Scientist: The target is an HPt domain-containing protein from Selenomonas, possibly a single domain of it: MEQLEIKQILSDAGTDYNKGLERFMGNVALYHKFLLKFLDDSSFAKFKESFAASDMEQAAKSVHTLKGTAGNLSLMSLFTAADEMVQALRVGKSSQETGPLAEQVEKVYNETCEAIRKTIK

The starting binder is an antibody Fv: VH: EVQLVESGGGLVKPGGSLRLSCAASGFTFSKYYMHWVRQTPEKRLEWVATIDEDGEYTYFPDSVKGRFTISRDNAKNSLYLQMNSLRAEDTAVYYCARLLEIFQGPDDDGNDVWGQGTTVTVSS VL: DIVMTQTPLSLSVTPGQPASISCKSSQRDDDGYVVGNVNWYLQKPGQSPQLLIYYDIDRASGVPDRFSGSGSGTDFTLKISRVEAEDVGVYYCMQSTLISYTFGGGTKVEIK

Predicted starting complex, target first:
């Protein structure tokens, strides 16, 4: 079954599919449409660019937006990674502490997007 | 330059129908979700309807679901709200709006667009 | 459905003094529901609502830096560091879930 396979792919990548579907009133096609739209969101790209430039004010704004978008879609592994970065930037942690968190955000972002791309085959 | 202009408001009896229109200009209308928001005489703001970019999905609160429909004509840059079975509590100023979306585009300027509103009065 | 509880109902502020407006969302944070989806609006007398703050904390284009948003979990705040005469009107918070929108009840701000 295509829906069951999609659910498994996303769940293995850290998406809480059932909670995501519930948020969209059980409308499977609508939830999947929004998951596909996430691939076009610029929040991660903006975070990566600003973090690399040491623009921590813009990096914090961008990763906060990414956290919100991930939470809306129940992309929970990504939500958690983004939240850790948000908290670290809020308290002004050093580059030794924030560098690994940024790497984790990128890793989980790529895994989440790869899982979503697999669902459109 | 970006503008939304509502029309079609008026006085209507309970149980009647009314169709609102919204003309959009100054932006690529077909790229955006569009919304209707109303403001009651008590100054409460209430979301009424949403339609996606191509009109495939529409959304309504329970208070108007089944009575209101939203549609768009992307070739005419126009948004519509069909209101049926109107009640006294539907009396409000109705705004057409392009609300800021959660997905961030590369060119987003971080702003909404609202029209001036059109008044609907439902009274015997 | 989300309920946004906005307080206070009204404020009377001496020019140059700070103001603070609160919204609480009924959406539970522990369910992974939305953080970063609260907007703030000002409706000046005789005008349509205008966006001040989006994504909880970001100022809309052209909004002075005396306006700031903050929030975490279900609690959200708009602060005006120094109220000016042009800030008079009704302020609304709004929370979005992508397929529904909920406004707070509004806060009327007046100059005394």
């Amino acid at each position: 079954m295509e829906q069951l396979e999609i659910k498994q792919i996303l769940s293995d990548a850290g998406t809480d599919y059932n909670k995501g579907l519930e948020r969209f009133m059980g409308n499977v096609a609508l939830y999947h449409k929004f998951l596909l739209k996430f691939l076009d969101d610029s929040s991660f790209a903006k975070f990566k660019e600003s973090f690399a430039a040491s623009d921590m004010e813009q990096a914090a704004k961008s990763v906060h937006t990414l956290k919100g978008t991930a939470g809306n879609l129940s992309l929970m592994s990504l939500f958690t990674a983004a939240d850790e970065m948000v908290q670290a930037l809020r308290v002004g942690k050093s580059s030794q502490e924030t560098g690994p968190l940024a790497e984790q955000v990128e890793k989980v972002y790529n895994e989440t997007c790869e899982a979503i791309r697999k669902t459109i085959k | 330059e970006v503008q939304l202009v509502e029309s079609g408001g008026g006085l209507v009896k309970p149980g009647g129908s009314l169709r609102l229109s919204c003309a959009a200009s100054g932006f690529t209308f077909s790229k955006y979700y569009m919304h209707w928001v109303r403001q009651t005489p008590e100054k409460r703001l209430e979301w009424v309807a949403t339609i996606d970019e191509d009109g495939e999905y529409t959304y309504f609160p329970d208070s108007v679901k089944g009575r209101f429909t939203i549609s768009r004509d992307n070739a005419k840059n126009s948004l519509y709200l069909q209101m049926n079975s109107l009640r006294a509590e539907d009396t409000a100023v109705y705004y057409c709006a392009r609300l800021l979306e959660i997905f961030q585009g590369p060119d987003d300027d971080g702003n909404d667009v609202w029209g001036q509103g059109t008044t609907v009065t439902v009274s015997s | 459905d989300i309920v946004m509880t906005q307080t206070p109902l009204s404020l009377s502020v001496t020019p140059g003094q700070p103001a603070s407006i609160s919204c609480k969302s009924s959406q539970r944070d522990d369910d992974g529901y939305v953080v970063g989806n609260v907007n703030w609006y000002l409706q000046k007398p005789g005008q349509s609502p205008q966006l001040l703050i989006y994504y909880d904390i970001d100022r809309a284009s052209g909004v002075p830096d005396r306006f700031s948003g903050s929030g975490s979990g279900t609690d959200f705040t708009l602060k005006i560091s120094r109220v000016e005469a042009e800030d008079v009107g009704v302020y609304y918070c709004m929370q979005s879930t992508l397929i529904s929108y909920t406004f707070g009840g509004g806060t009327k701000v007046e100059i005394k």

Where does it sit?

Colleague: On a mostly helical face. Numbering sequentially along each chain, heavy CDR-H2 meets target L30, K33 and K37, while CDR-H3 covers a hydrophobic patch around target F34, F38 and L73. The light chain reaches target F24 and the stretch from K61 to N72. These structures and all effects on binding are a prediction model's presumably reasonable guesses, not measurements.

Scientist: Heavy F103 lies against target F34, K37, F38, D41, T69 and L73. What does F103D do?

Colleague: Predicted binding is about the same, so the start remains the current lead. The pose shifts, and the aspartate forms a salt bridge with target K37. This and new salt bridges elsewhere may offset the lost ring packing.

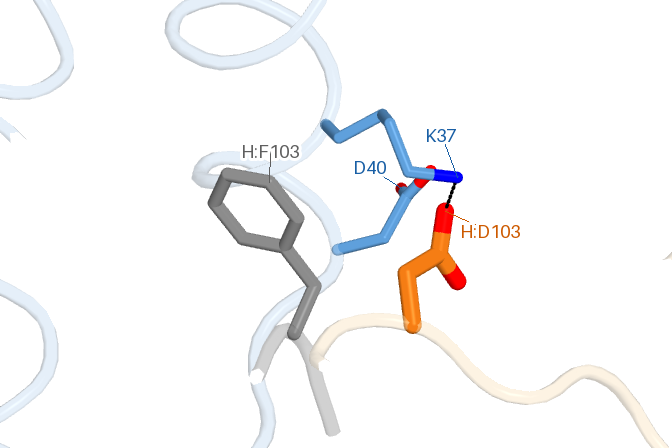
Heavy F103D near target K37 and D40, with the old binder overlaid on the new pose, the old side chain gray, the new orange and target residues blue. Here and below, any dashes link polar atoms that lie close in one sampled model; only those that persist from model to model count as bonds in the text.

Scientist: Light D31, in CDR-L1, only grazes target K19. What about D31Y?

Colleague: That variant is a better predicted binder and becomes the current lead. The tyrosine hydrogen-bonds to target D16 and rests against D16, K19 and M76, probably reaching surface that aspartate is too short to cover. Nearby, light D29 gains a salt bridge with target R23.

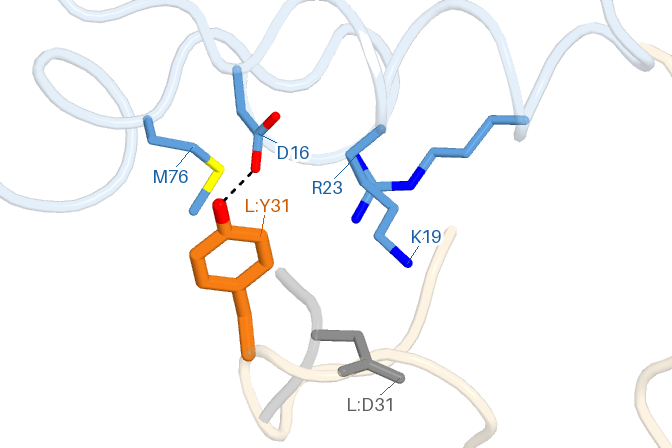
Light D31Y with target D16, K19, R23 and M76.

Scientist: Heavy G110, in CDR-H3, has no stable contact with the target. How does G110L fare?

Colleague: Predicted binding is weaker. Leucine finds no lasting partner either, and light I57 loses its contact with target K61. Replacing a flexible glycine might disturb the loop in this design, but the contacts give no clear cause.

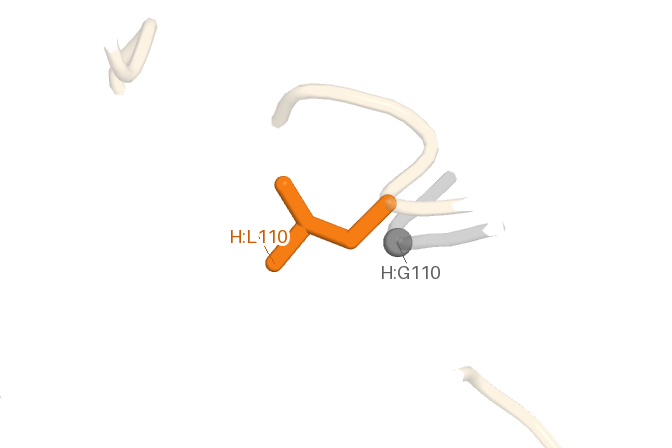
Heavy G110L, with no target residue close enough to draw.

Scientist: And light S96A, in CDR-L3, where the serine also lacks a steady target contact?

Colleague: It is a poorer predicted binder. Alanine makes no steady contact either, so the interface does not explain it. The hydroxyl may help support the loop internally.

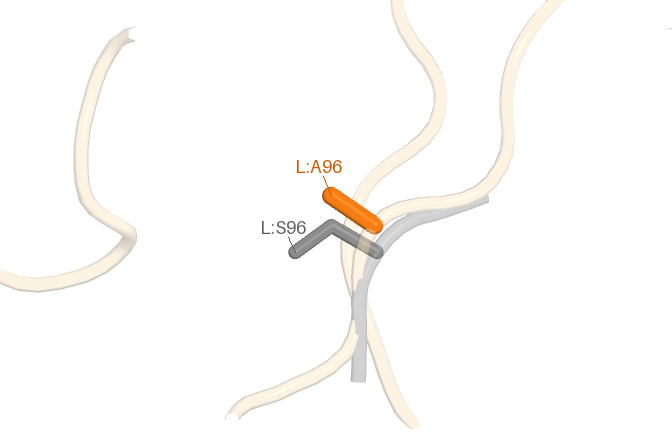
Light S96A, with no target residue within drawing range.

Scientist: Suppose heavy F103R/light I99V replaces both the ring on the hydrophobic patch and the isoleucine against target F24?

Colleague: Predicted binding weakens. Valine still meets target F24, but arginine only brushes target D41 and T65. Lost packing at heavy 103 is the likelier cause, though the two changes are not separated.

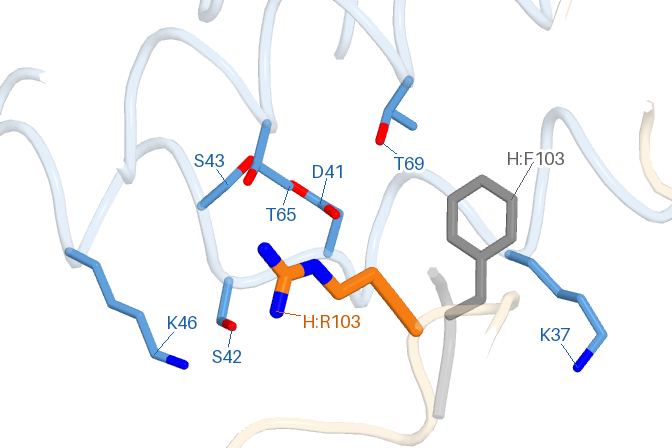
Heavy F103R among target K37, D41, T65 and T69.

Scientist: Light Y55, in CDR-L2, leans on target T65. What happens with Y55N?

Colleague: Predicted binding is essentially unchanged, and the current lead keeps tyrosine. Asparagine hydrogen-bonds to target T65, and there is a backbone hydrogen bond to target H64, so polar contacts plausibly stand in for the ring.

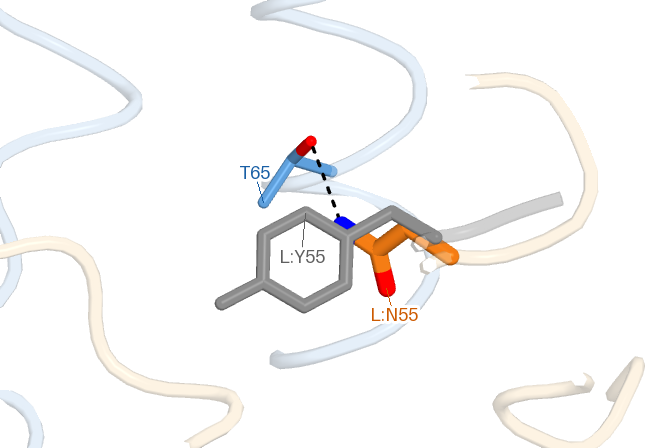
Light Y55N beside target T65.

Scientist: Heavy Y57, in CDR-H2, rests on target L30 and K33. What does Y57R give?

Colleague: A far poorer predicted binder. The ring packing disappears, and arginine puts a positive charge near target K33. The light chain also loses contacts with target F24, K61 and H64. Repulsion and lost packing probably unsettle the wider interface.

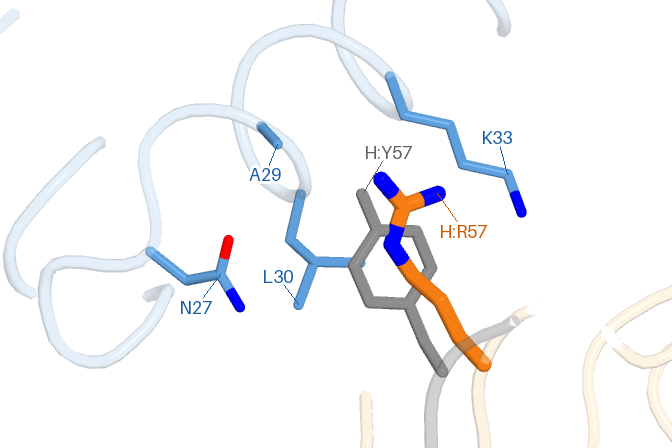
Heavy Y57R with target N27, A29, L30 and K33.

Scientist: What about heavy Y57W/light D58E, changing that same tyrosine and an aspartate lying against target K61?

Colleague: The pair is a comparable predicted binder and is not kept. Tryptophan retains target L30 and K33 and adds N27 and A29, while glutamate still meets target K61. Both changes preserve the side chain's character, which may be why little is gained or lost.

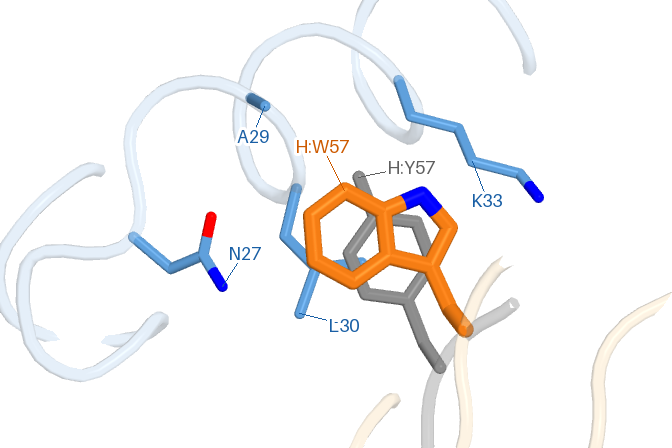
Heavy Y57W with target N27, A29, L30 and K33.

Scientist: Light Y33 touches target M76 and F79, and light I57 touches target K61 and H64. How does Y33D/I57N compare?

Colleague: Predicted binding is much weaker. Aspartate holds no steady contact, asparagine merely skims target H64 and R90, and light D56 stops packing against H64. Small polar groups seem unable to replace the nonpolar surface, although either change could dominate.

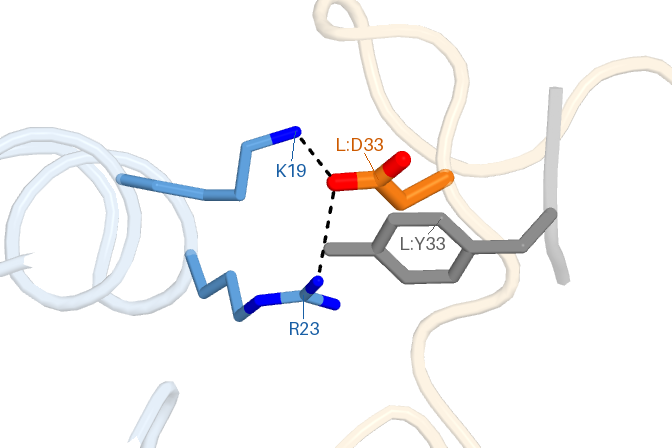
Light Y33D near target K19 and R23, with the old binder overlaid on the new pose.

Scientist: Back at heavy Y57, over target L30 and K33, what does Y57P do?

Colleague: It makes a poorer predicted binder. Proline has no stable hold on the target, heavy Y59 loses target L30, and light I57 loses target K61. Proline lacks the aromatic ring's reach, and its constrained backbone may also reshape the loop.

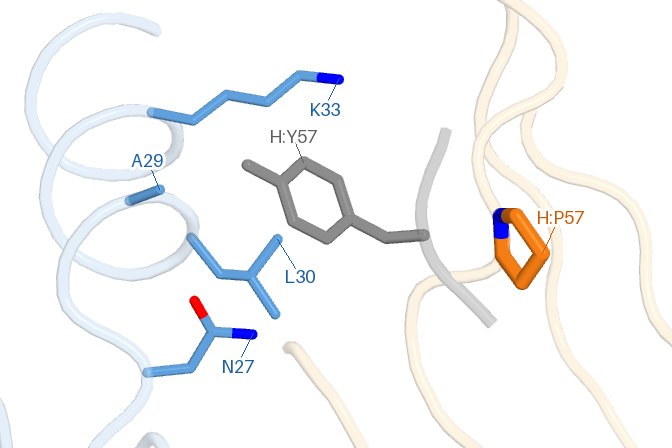
Heavy Y57P with target N27, A29, L30 and K33.

Scientist: Heavy F103 covers the hydrophobic patch, and light L98, in CDR-L3, meets target F24, F34 and N72. What about heavy F103T/light L98M?

Colleague: Predicted binding is weaker. Threonine keeps only target F34 and L73, and methionine only F24. New contacts elsewhere with target K46 and M25 apparently cannot make up for thinner central packing, but neither change can be blamed alone.

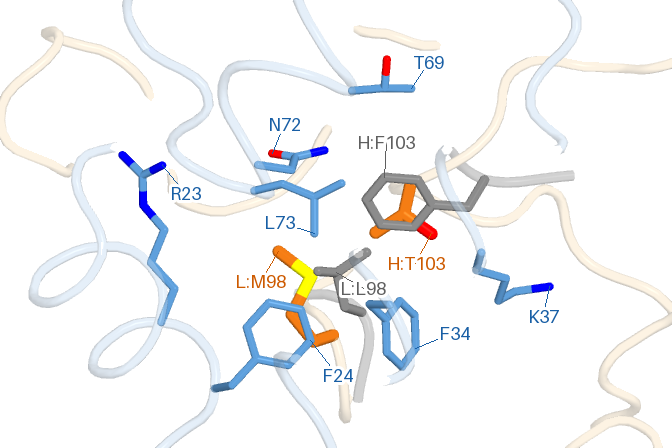
Heavy F103T/light L98M near target F24, F34, N72 and L73, with the old binder overlaid on the new pose.

Scientist: And light L98I alone, at that spot against target F24, F34 and N72?

Colleague: Predicted binding holds level, so leucine stays. Isoleucine keeps all three contacts, and light I99 picks up target M25. The site seems to accept either branched hydrophobic shape.

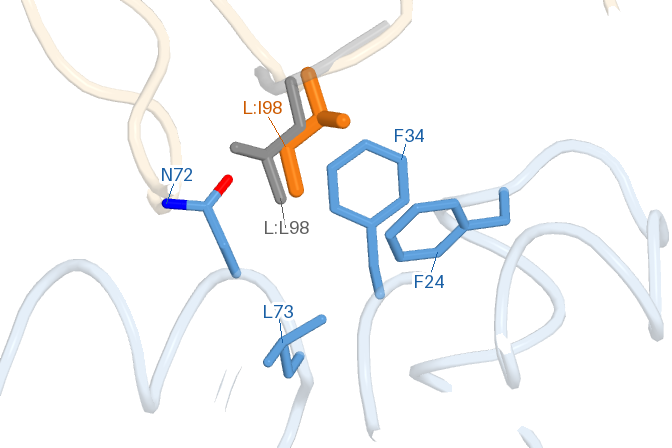
Light L98I with target F24, F34, N72 and L73.

Scientist: Light Y33F removes the hydroxyl from the ring against target M76 and F79. What follows?

Colleague: It is a similar predicted binder, and tyrosine stays. Phenylalanine still lies against target F79, though no longer M76, suggesting that the ring matters more than its hydroxyl.

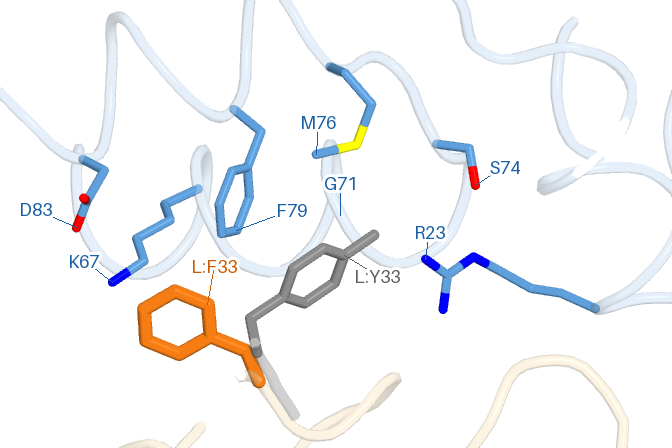
Light Y33F near target M76, F79 and D83.

Scientist: In the current lead, light N37 of CDR-L1 makes only glancing contact with target G68. What does N37F do?

Colleague: Predicted binding is stronger, and this variant becomes the current lead. Phenylalanine settles against target T65 and G68. Glycine has no side chain, so it probably leaves a shallow hollow on the helix that a flat ring can cover.

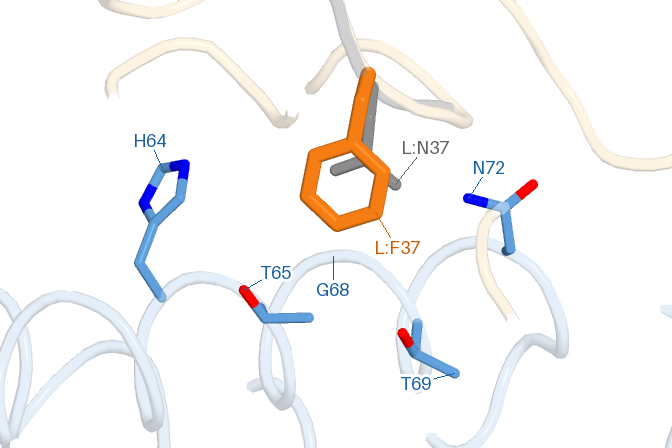
Light N37F with target H64, T65, G68, T69 and N72.

Scientist: Heavy E56 forms a salt bridge with target K33. What if E56D shortens it?

Colleague: There is little difference in predicted binding, and glutamate stays. Aspartate loses the bridge, which seems dispensable, perhaps because other CDR-H2 acids lie near that lysine.

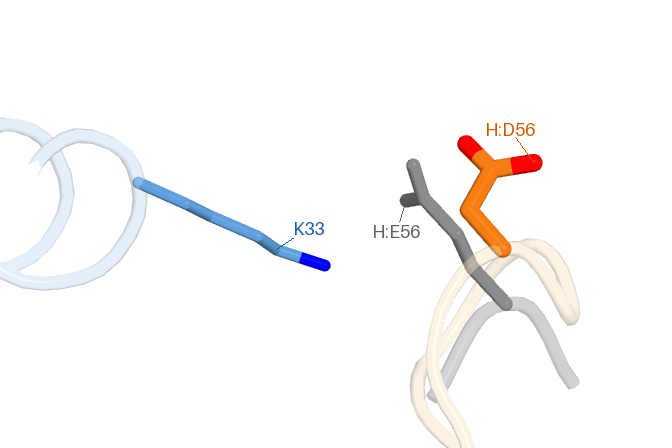
Heavy E56D near target K33.

Scientist: Light F37 now sits on target T65 and G68. How does F37Y fare?

Colleague: It is a poorer predicted binder, even though tyrosine keeps that packing and adds hydrogen bonds to target T65 and T69. Heavy I102 moves from target T69 to N72, and light L98 loses target N72 and L73. Accommodating the hydroxyl may cost more in neighbouring packing than its bonds return.

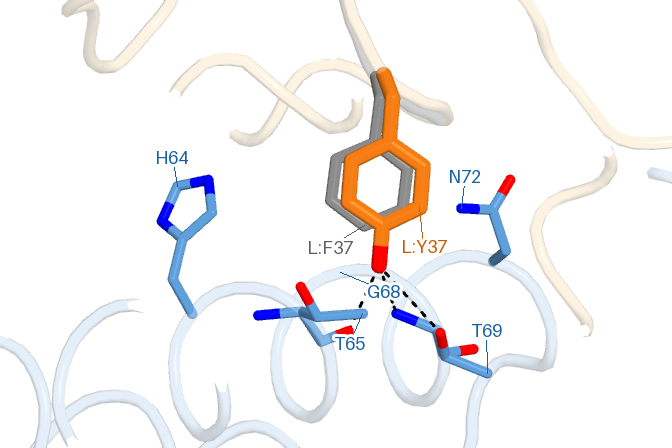
Light F37Y with target H64, T65, G68, T69 and N72.

Scientist: What about heavy F103I/G110L, replacing the ring on the hydrophobic patch and the glycine with no steady contact?

Colleague: This is a better predicted binder and takes over as the current lead. Isoleucine meets target K37, F38 and D41, while leucine just grazes target K46. Heavy Q104 gains backbone hydrogen bonds with target D41 and S42, so the loop may sit more favorably. G110L alone weakens predicted binding in an earlier lead, and F103I never appears alone, so the credit goes to the pair.

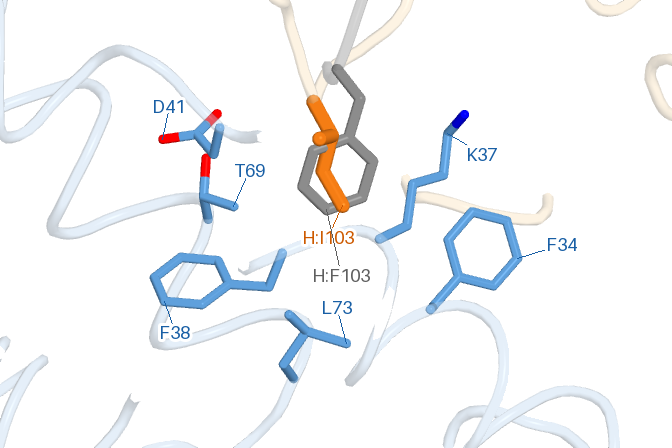
Heavy F103I with target F34, K37, F38, D41, T69 and L73.

Scientist: Which variant ranks highest overall?

Colleague: The one carrying light D31Y/N37F and heavy F103I/G110L. It is a far better predicted binder than the start, with a confidently modelled interface: VH: EVQLVESGGGLVKPGGSLRLSCAASGFTFSKYYMHWVRQTPEKRLEWVATIDEDGEYTYFPDSVKGRFTISRDNAKNSLYLQMNSLRAEDTAVYYCARLLEIIQGPDDDLNDVWGQGTTVTVSS VL: DIVMTQTPLSLSVTPGQPASISCKSSQRDDYGYVVGFVNWYLQKPGQSPQLLIYYDIDRASGVPDRFSGSGSGTDFTLKISRVEAEDVGVYYCMQSTLISYTFGGGTKVEIK

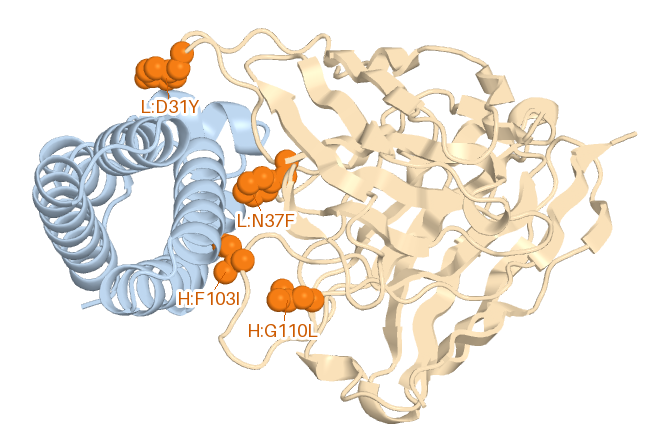
The final complex, with the target pale blue, the binder pale orange and side chains that differ from the start as orange spheres.

Scientist: So what does this target want from a binder?

Colleague: The predictions favor aromatic rings at several sites: light 31 against target D16 and M76, light 33 against target F79, light 37 over target T65 and G68, and heavy 57 on target L30 and K33. Light 37 does best with phenylalanine, while light 33 and heavy 57 appear to tolerate another aromatic.

In the centre, they favor a branched hydrophobic residue at light 98, against target F24 and F34, and isoleucine at heavy 103 paired with leucine at heavy 110, with heavy Q104 making backbone hydrogen bonds to target D41 and S42. Acids at heavy 52 and 53 complement target K33 and K37, whereas heavy 56 and light 55 allow some latitude.

They disfavor arginine or proline at heavy 57, tyrosine at light 37 and alanine at light 96. On the less certain evidence of paired changes, they also argue against arginine or threonine at heavy 103 and small polar residues at light 33 and 57.